The binder covers a mixed surface on a GST N-terminal domain-containing protein from Halomonas: a leucine-rich helix, a loop bearing a tryptophan and a serine, and several nearby arginines. The binder itself is a helical minibinder of 87 residues.

Target sequence: MRTLIQTLLVPLTWVAKKLGTAPEVNRDAAAQAEVDRACEALALYQFWSCPYCVRVRREITCLAVNIEIRDTRLDPEHRRALIEGGGKGQVPCLRIEENGETRWLYESSAIIAYLRRRFGE

Starting binder: SEEESEEFLREILEDMAEVLREARENGESLKAVFDRHLDEFFERFDRYAAKVTDKREQAELEEILFFFYGLKKNPSLFRGFAAVLLA

Predicted starting complex, target first:
Amino acid sequence: MRTLIQTLLVPLTWVAKKLGTAPEVNRDAAAQAEVDRACEALALYQFWSCPYCVRVRREITCLAVNIEIRDTRLDPEHRRALIEGGGKGQVPCLRIEENGETRWLYESSAIIAYLRRRFGE
Amino acid sequence: SEEESEEFLREILEDMAEVLREARENGESLKAVFDRHLDEFFERFDRYAAKVTDKREQAELEEILFFFYGLKKNPSLFRGFAAVLLA
Repeated sequence: MRTLIQTLLVPLTWVAKKLGTAPEVNRDAAAQAEVDRACEALALYQFWSCPYCVRVRREITCLAVNIEIRDTRLDPEHRRALIEGGGKGQVPCLRIEENGETRWLYESSAIIAYLRRRFGE
Repeated sequence: SEEESEEFLREILEDMAEVLREARENGESLKAVFDRHLDEFFERFDRYAAKVTDKREQAELEEILFFFYGLKKNPSLFRGFAAVLLA
């Protein structure tokens, strides 16, 4: 089984390897702890296979931020919370809780701009 | 795990084999048959990704995902890939 699978998937993995890796932001431990605390107020509503969600997740990785992921395809309660709170079931959507207020930020480009502005260097 | 990744890969290969068989039996283009199965393909990625905790493995899975989005846009890539798989 494994040998047959590996033989059949070699061209696929070869193509996948050509797509490269994302850079990583470096912070000292104290700075990272502050970012982690700020991220506790954030949650990303998404589903894994959505291409726009992939763009946001890659930016999250590049910025070294730790944001809770809430899947809306596999978890009906997250889908319901997105629709009721944000007003529509579109993903990606970043939920932002600050000062007792909740903001629902739609559109991958707007989310990426927000993250870069807040956590970028 | 290895067992879960082997099952996922086998299911993907079985789905591709079914697309090829269906296209041949119905005399349909590969694109038309693939598009009918599209949601099932991406739901398998979603279900498997939920089990993956290793960030390197998730990144590799994303690259495979984008390869399938490329197949959706270009049926000649699907035919070439299927020829390699069935050889």

Every structure and binding outcome here is computed rather than measured. Each mutant is compared with its parent, the best design so far.

## Mutant 1: position 63

Binder E63, in helix 3, rests against target A16. After changing E to Q at position 63, does predicted binding go down?

Result: No, it stays about level, and the parent stays. Q63 still meets A16, a contact that seems not to need a charge.

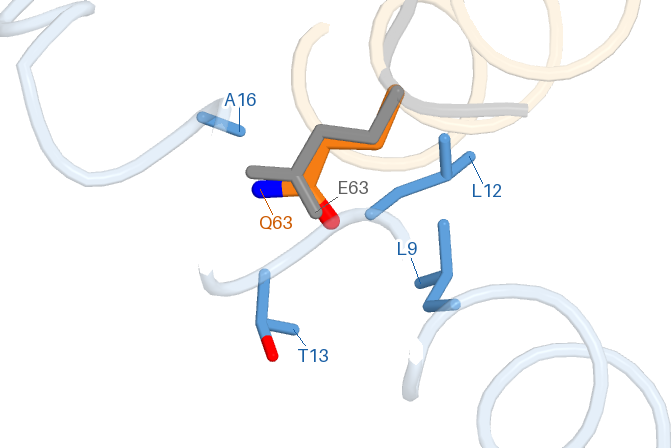
E to Q at position 63 near target L12 and A16, with the old side chain gray, the new one orange and target residues blue. Throughout, dashed lines are the polar contacts of just the one model drawn; the description keeps to bonds found in a majority of the models.

## Mutant 2: positions 46, 67 and 81

Binder D46, in helix 2, hydrogen-bonds to target S49, forms a salt bridge with R73 and touches L74. Binder F67 contacts target L12, and binder F81 grazes target L8. Assume we change D to S at position 46 and F to M at positions 67 and 81. Is binding predicted to drop?

Result: Yes, it is predicted to drop. No reliable bound arrangement emerges, and this mutant alone cannot assign the blame.

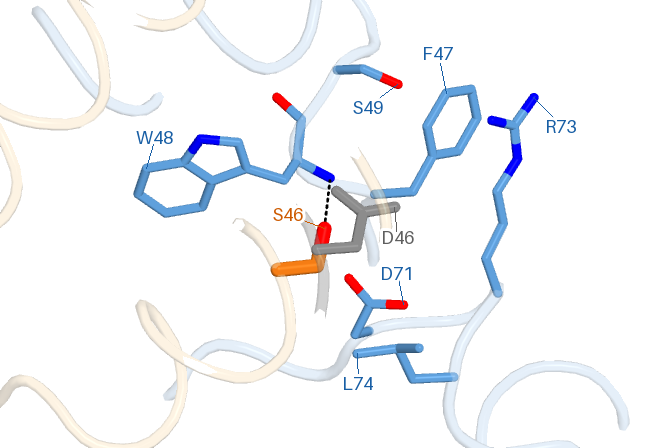
D to S at position 46, with target W48, S49 and R73.

## Mutant 3: position 46

Is D to S at position 46 alone, opposite target S49 and R73, an upgrade or a downgrade?

Result: A predicted downgrade, again with the binder's placement uncertain. Serine is shorter and neutral, so it probably cannot engage both the loop and the arginine.

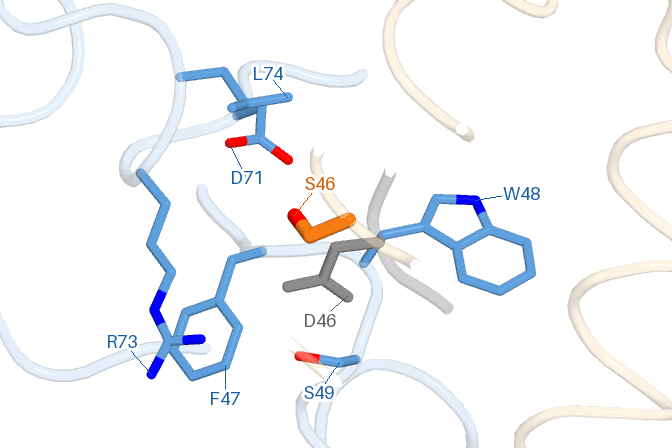
D to S at position 46, with target S49, R73 and L74.

## Mutant 4: position 69

Binder Y69, in helix 3, hydrogen-bonds to the target's S49 backbone and leans on P51. Is Y to V at position 69 better, worse or the same?

Result: Predicted binding is about the same, so the parent stays. Valine loses the hydrogen bond and only brushes P51, suggesting that tyrosine's contacts are dispensable here.

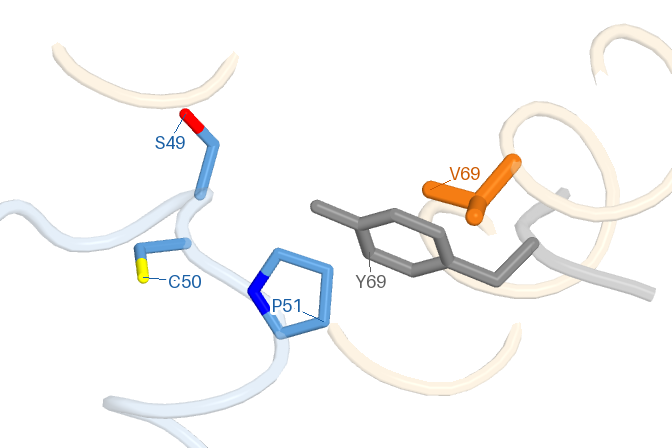
Y to V at position 69, beside target S49 and P51.

## Mutant 5: position 62

Binder E62, in helix 3, lies against target W48 and forms salt bridges with R57 and R58. After changing E to D at position 62, does predicted binding go down?

Result: No, it goes up sharply, and this becomes the parent. D62 keeps only the R57 bridge and touches target V54 instead of W48, while binder F45 gains contact with target S49. An acid shorter by one carbon may let the helix seat more comfortably.

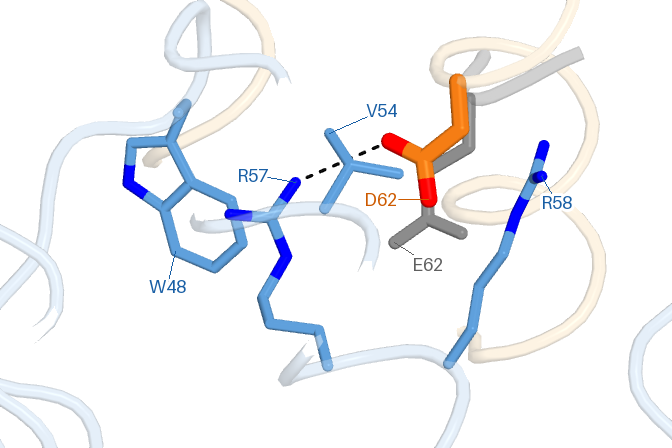
E to D at position 62, among target W48, V54, R57 and R58.

## Mutant 6: position 67

Binder F67, in helix 3, sits against target L12. Assume we change F to M at position 67. Is binding predicted to drop?

Result: No, it is predicted to stay roughly level, and the parent keeps F67. Methionine makes no lasting target contact, but binder E60 and E63 now reach target T13 and L12, respectively, perhaps compensating.

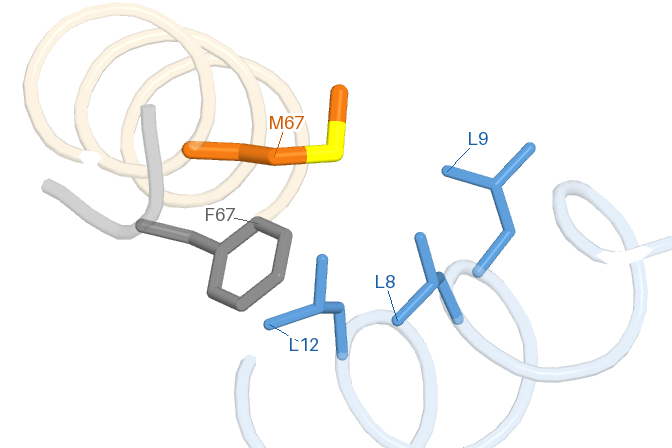
F to M at position 67, near target L8, L9 and L12.

## Mutant 7: positions 12, 42 and 58

The changes are I to V at position 12, F to P at position 42 and Q to A at position 58. Binder I12 has no stable target contact, F42 meets target S49, and Q58 skims target W48. Upgrade or downgrade?

Result: A large predicted downgrade. The binder shifts, P42 only grazes target S49 and R73, and neither V12 nor A58 holds a contact. Proline may distort helix 2, though its effect is not isolated.

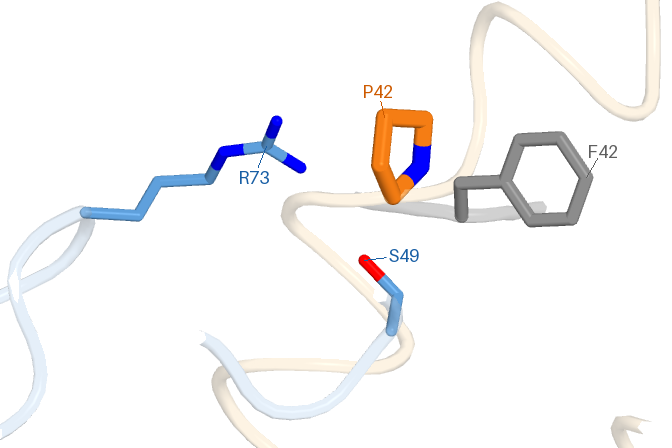
F to P at position 42, with target S49 and R73.

## Mutant 8: position 46

Binder D46 still bonds to target S49 and pairs with R73. Is D to V at position 46 better, worse or the same as the parent?

Result: Far worse in predicted binding, with no dependable model of the complex. Valine's side chain offers neither hydrogen bonds nor charge, which likely explains the loss.

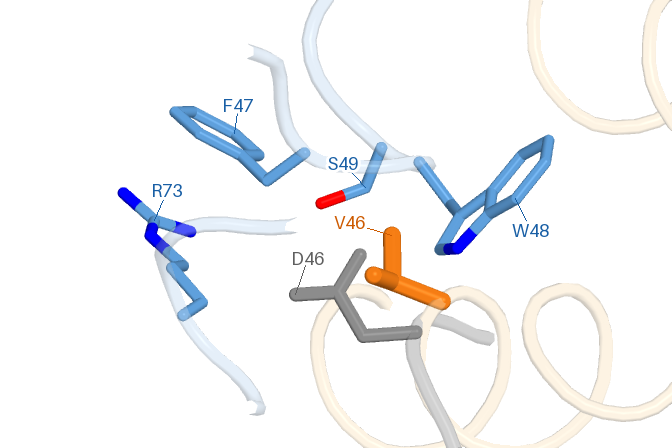
D to V at position 46, laid onto the parent's pose near target S49 and R73.

## Mutant 9: positions 55, 62 and 86

Binder K55 brushes target T61, D62 engages target V54 and R57, and L86 has no consistent target contact. After changing K to T at position 55, D to E at position 62 and L to I at position 86, does predicted binding go down?

Result: Yes, steeply. E62 again reaches target W48, R57 and R58, while T55 and I86 hold no contacts. Given mutant 5, the longer acid is the likeliest cause, despite its added salt bridge.

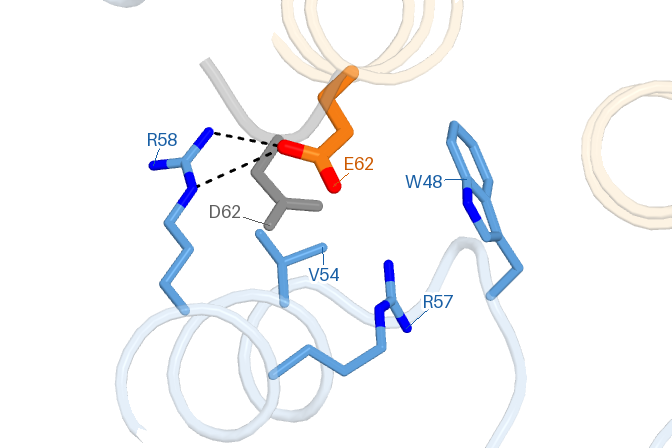
D to E at position 62, among target W48, V54, R57 and R58.

## Mutant 10: positions 13, 45 and 58

Binder L13 touches target I5, F45 lies against target W48 and S49, and Q58 grazes target W48. Assume we change L to P at position 13, F to L at position 45 and Q to Y at position 58. Is binding predicted to drop?

Result: Yes, it is predicted to drop greatly, and the binder cannot be placed reliably. Proline disrupting helix 1 is plausible, but the other changes may contribute.

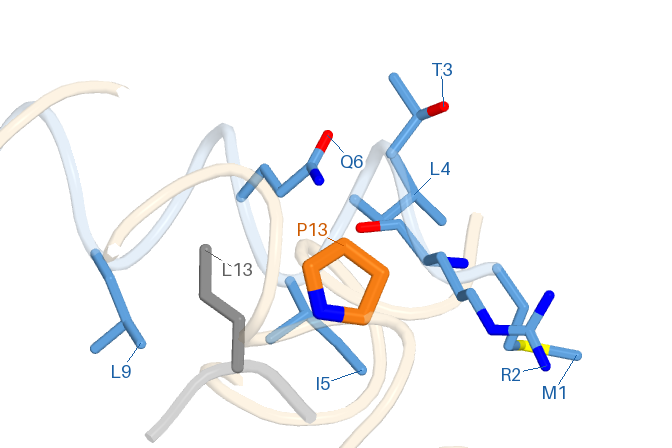
L to P at position 13, laid onto the parent's pose near target I5 and L9.

## Mutant 11: position 66

Binder F66, in helix 3, covers target P51, V54 and R58. Is F to D at position 66 an upgrade or a downgrade?

Result: Neither; the prediction is a sideways move, and the parent stays. D66 forms a salt bridge with R58, which may offset the lost nonpolar packing.

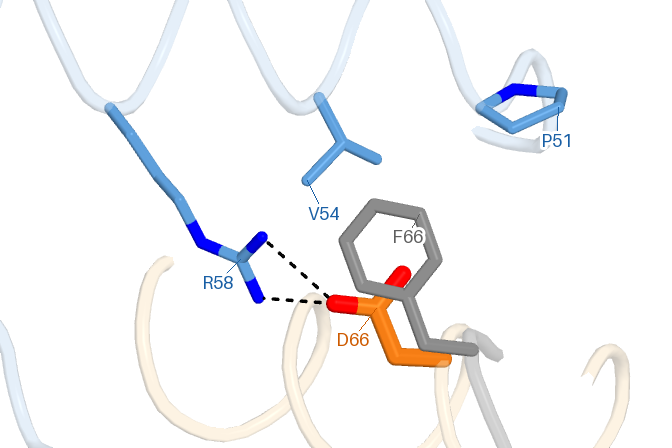
F to D at position 66, facing target P51, V54 and R58.

## Mutant 12: positions 20, 42 and 63

This mutant changes L to V at position 20, F to N at position 42 and E to L at position 63. Binder L20 has no regular target contact, F42 meets target S49, and E63 touches target A16 and pairs with R58. Better, worse or the same?

Result: Predicted binding is worse. N42 still meets S49, and L63 touches target V15 and A16 but loses the salt bridge. The binder shifts, and its Y69 loses the bond to target S49. These lost polar contacts may matter, but no single change can be blamed.

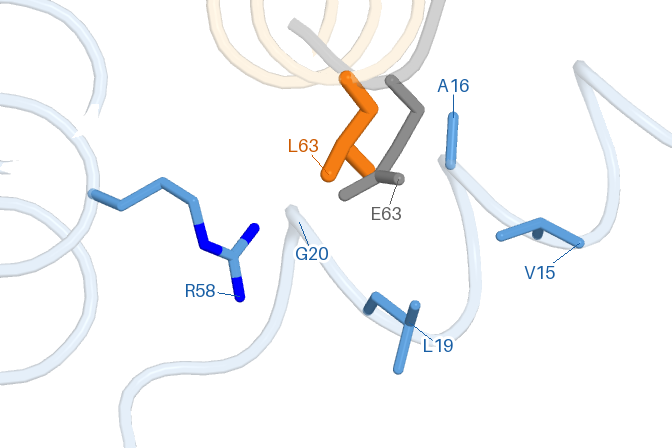
E to L at position 63, near target V15, A16 and R58.

## Mutant 13: position 66

Binder F66 rests on target P51, V54 and R58. After changing F to M at position 66, does predicted binding go down?

Result: No, it rises greatly, giving a new parent. M66 keeps P51 and V54, while binder E2 gains a salt bridge with target K17, and binder E14 and R21 reach target I5 and M1. Flexible methionine may preserve the packing that aspartate gives up while letting helix 1 settle closer than the ring does.

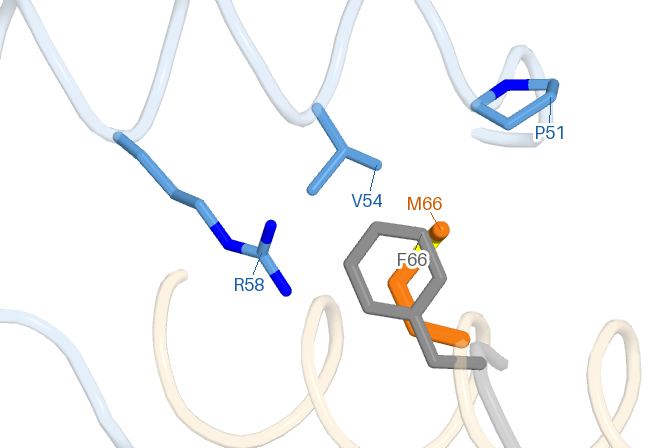
F to M at position 66, facing target P51, V54 and R58.

## Mutant 14: positions 13, 46 and 60

Binder L13 contacts target I5 and L9, D46 bonds to target W48, S49 and R73, and E60 touches target A16 and K17. Assume we change L to W at position 13, D to Y at position 46 and E to W at position 60. Is binding predicted to drop?

Result: Yes, a large drop is predicted, with no trustworthy bound structure. Losing D46 fits the earlier losses, though the bulky tryptophans may also crowd the interface.

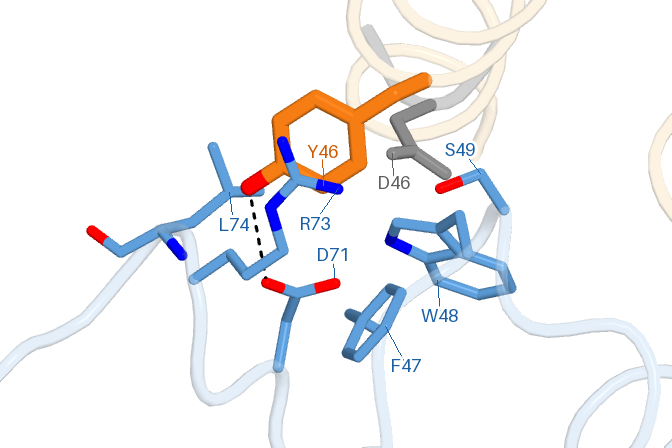
D to Y at position 46, with target W48, S49 and R73.

## Mutant 15: positions 41, 65 and 69

The changes are F to V at position 41, L to I at position 65 and Y to H at position 69. Binder F41 has no lasting target contact, L65 meets target S49, and Y69 engages the target's S49 backbone and P51. Upgrade or downgrade?

Result: A predicted upgrade, and all three changes carry forward. I65 and H69 keep their predecessors' contacts, and V41 adds none. Binder A59 gains target G20, while binder F45 leaves target W48 and S49. These contacts do not clearly explain the gain.

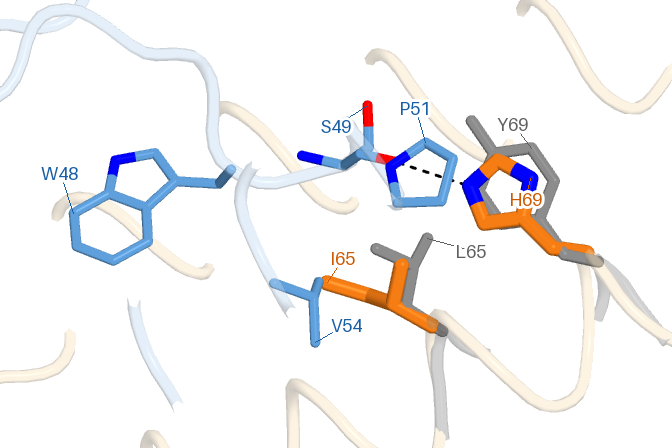
L to I at position 65 and Y to H at position 69, near target S49 and P51.

## Mutant 16: position 65

Binder I65, in helix 3, presses against target S49. Is I to H at position 65 better, worse or the same as the parent?

Result: Predicted binding is far worse, although H65 keeps the contact and adds a hydrogen bond to the S49 backbone. Burying a polar ring here may cost more than that bond repays.

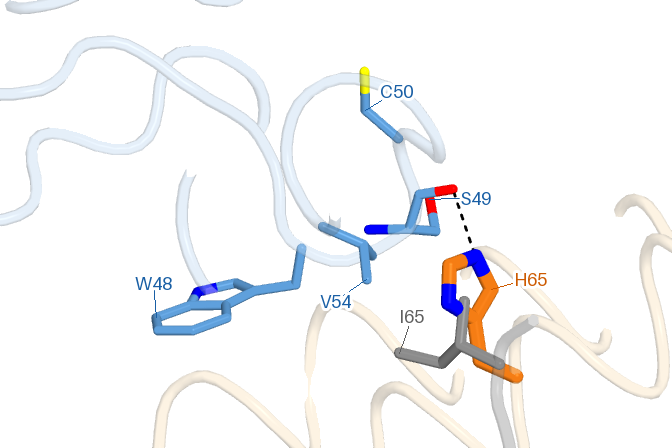
I to H at position 65, beside target W48, S49 and V54.

## What this target wants

The best design is mutant 15, predicted to bind far better than the start. It carries V41, D62, I65, M66 and H69.

Final binder: SEEESEEFLREILEDMAEVLREARENGESLKAVFDRHLDEVFERFDRYAAKVTDKREQAELDEIIMFFHGLKKNPSLFRGFAAVLLA

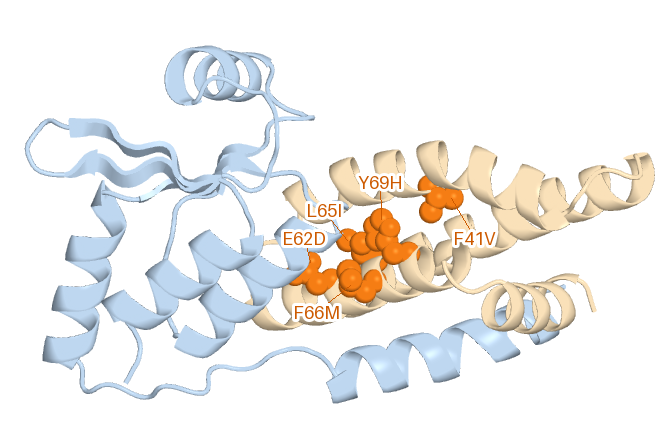
The final complex, with the target pale blue, the binder pale orange and side chains that differ from the start as orange spheres.

The predictions favor two short acids on the binder: D46 against the target's W48–S49 loop and R73, and D62 against target V54 and R57. They also favor an aliphatic side chain at position 65 and methionine at 66, over target P51 and V54. Along the target's leucine-rich helix, binder L9, L13, I64 and L85 supply nonpolar packing in the model, while positions 63, 67 and 69 each tolerate the single change tried.

The predictions argue against replacing D46, lengthening D62 to glutamate or placing histidine at 65. Prolines within the binder's helices also look risky, though they appear only alongside other changes. On this surface, a side chain's fit seems to count for more than an extra salt bridge or hydrogen bond.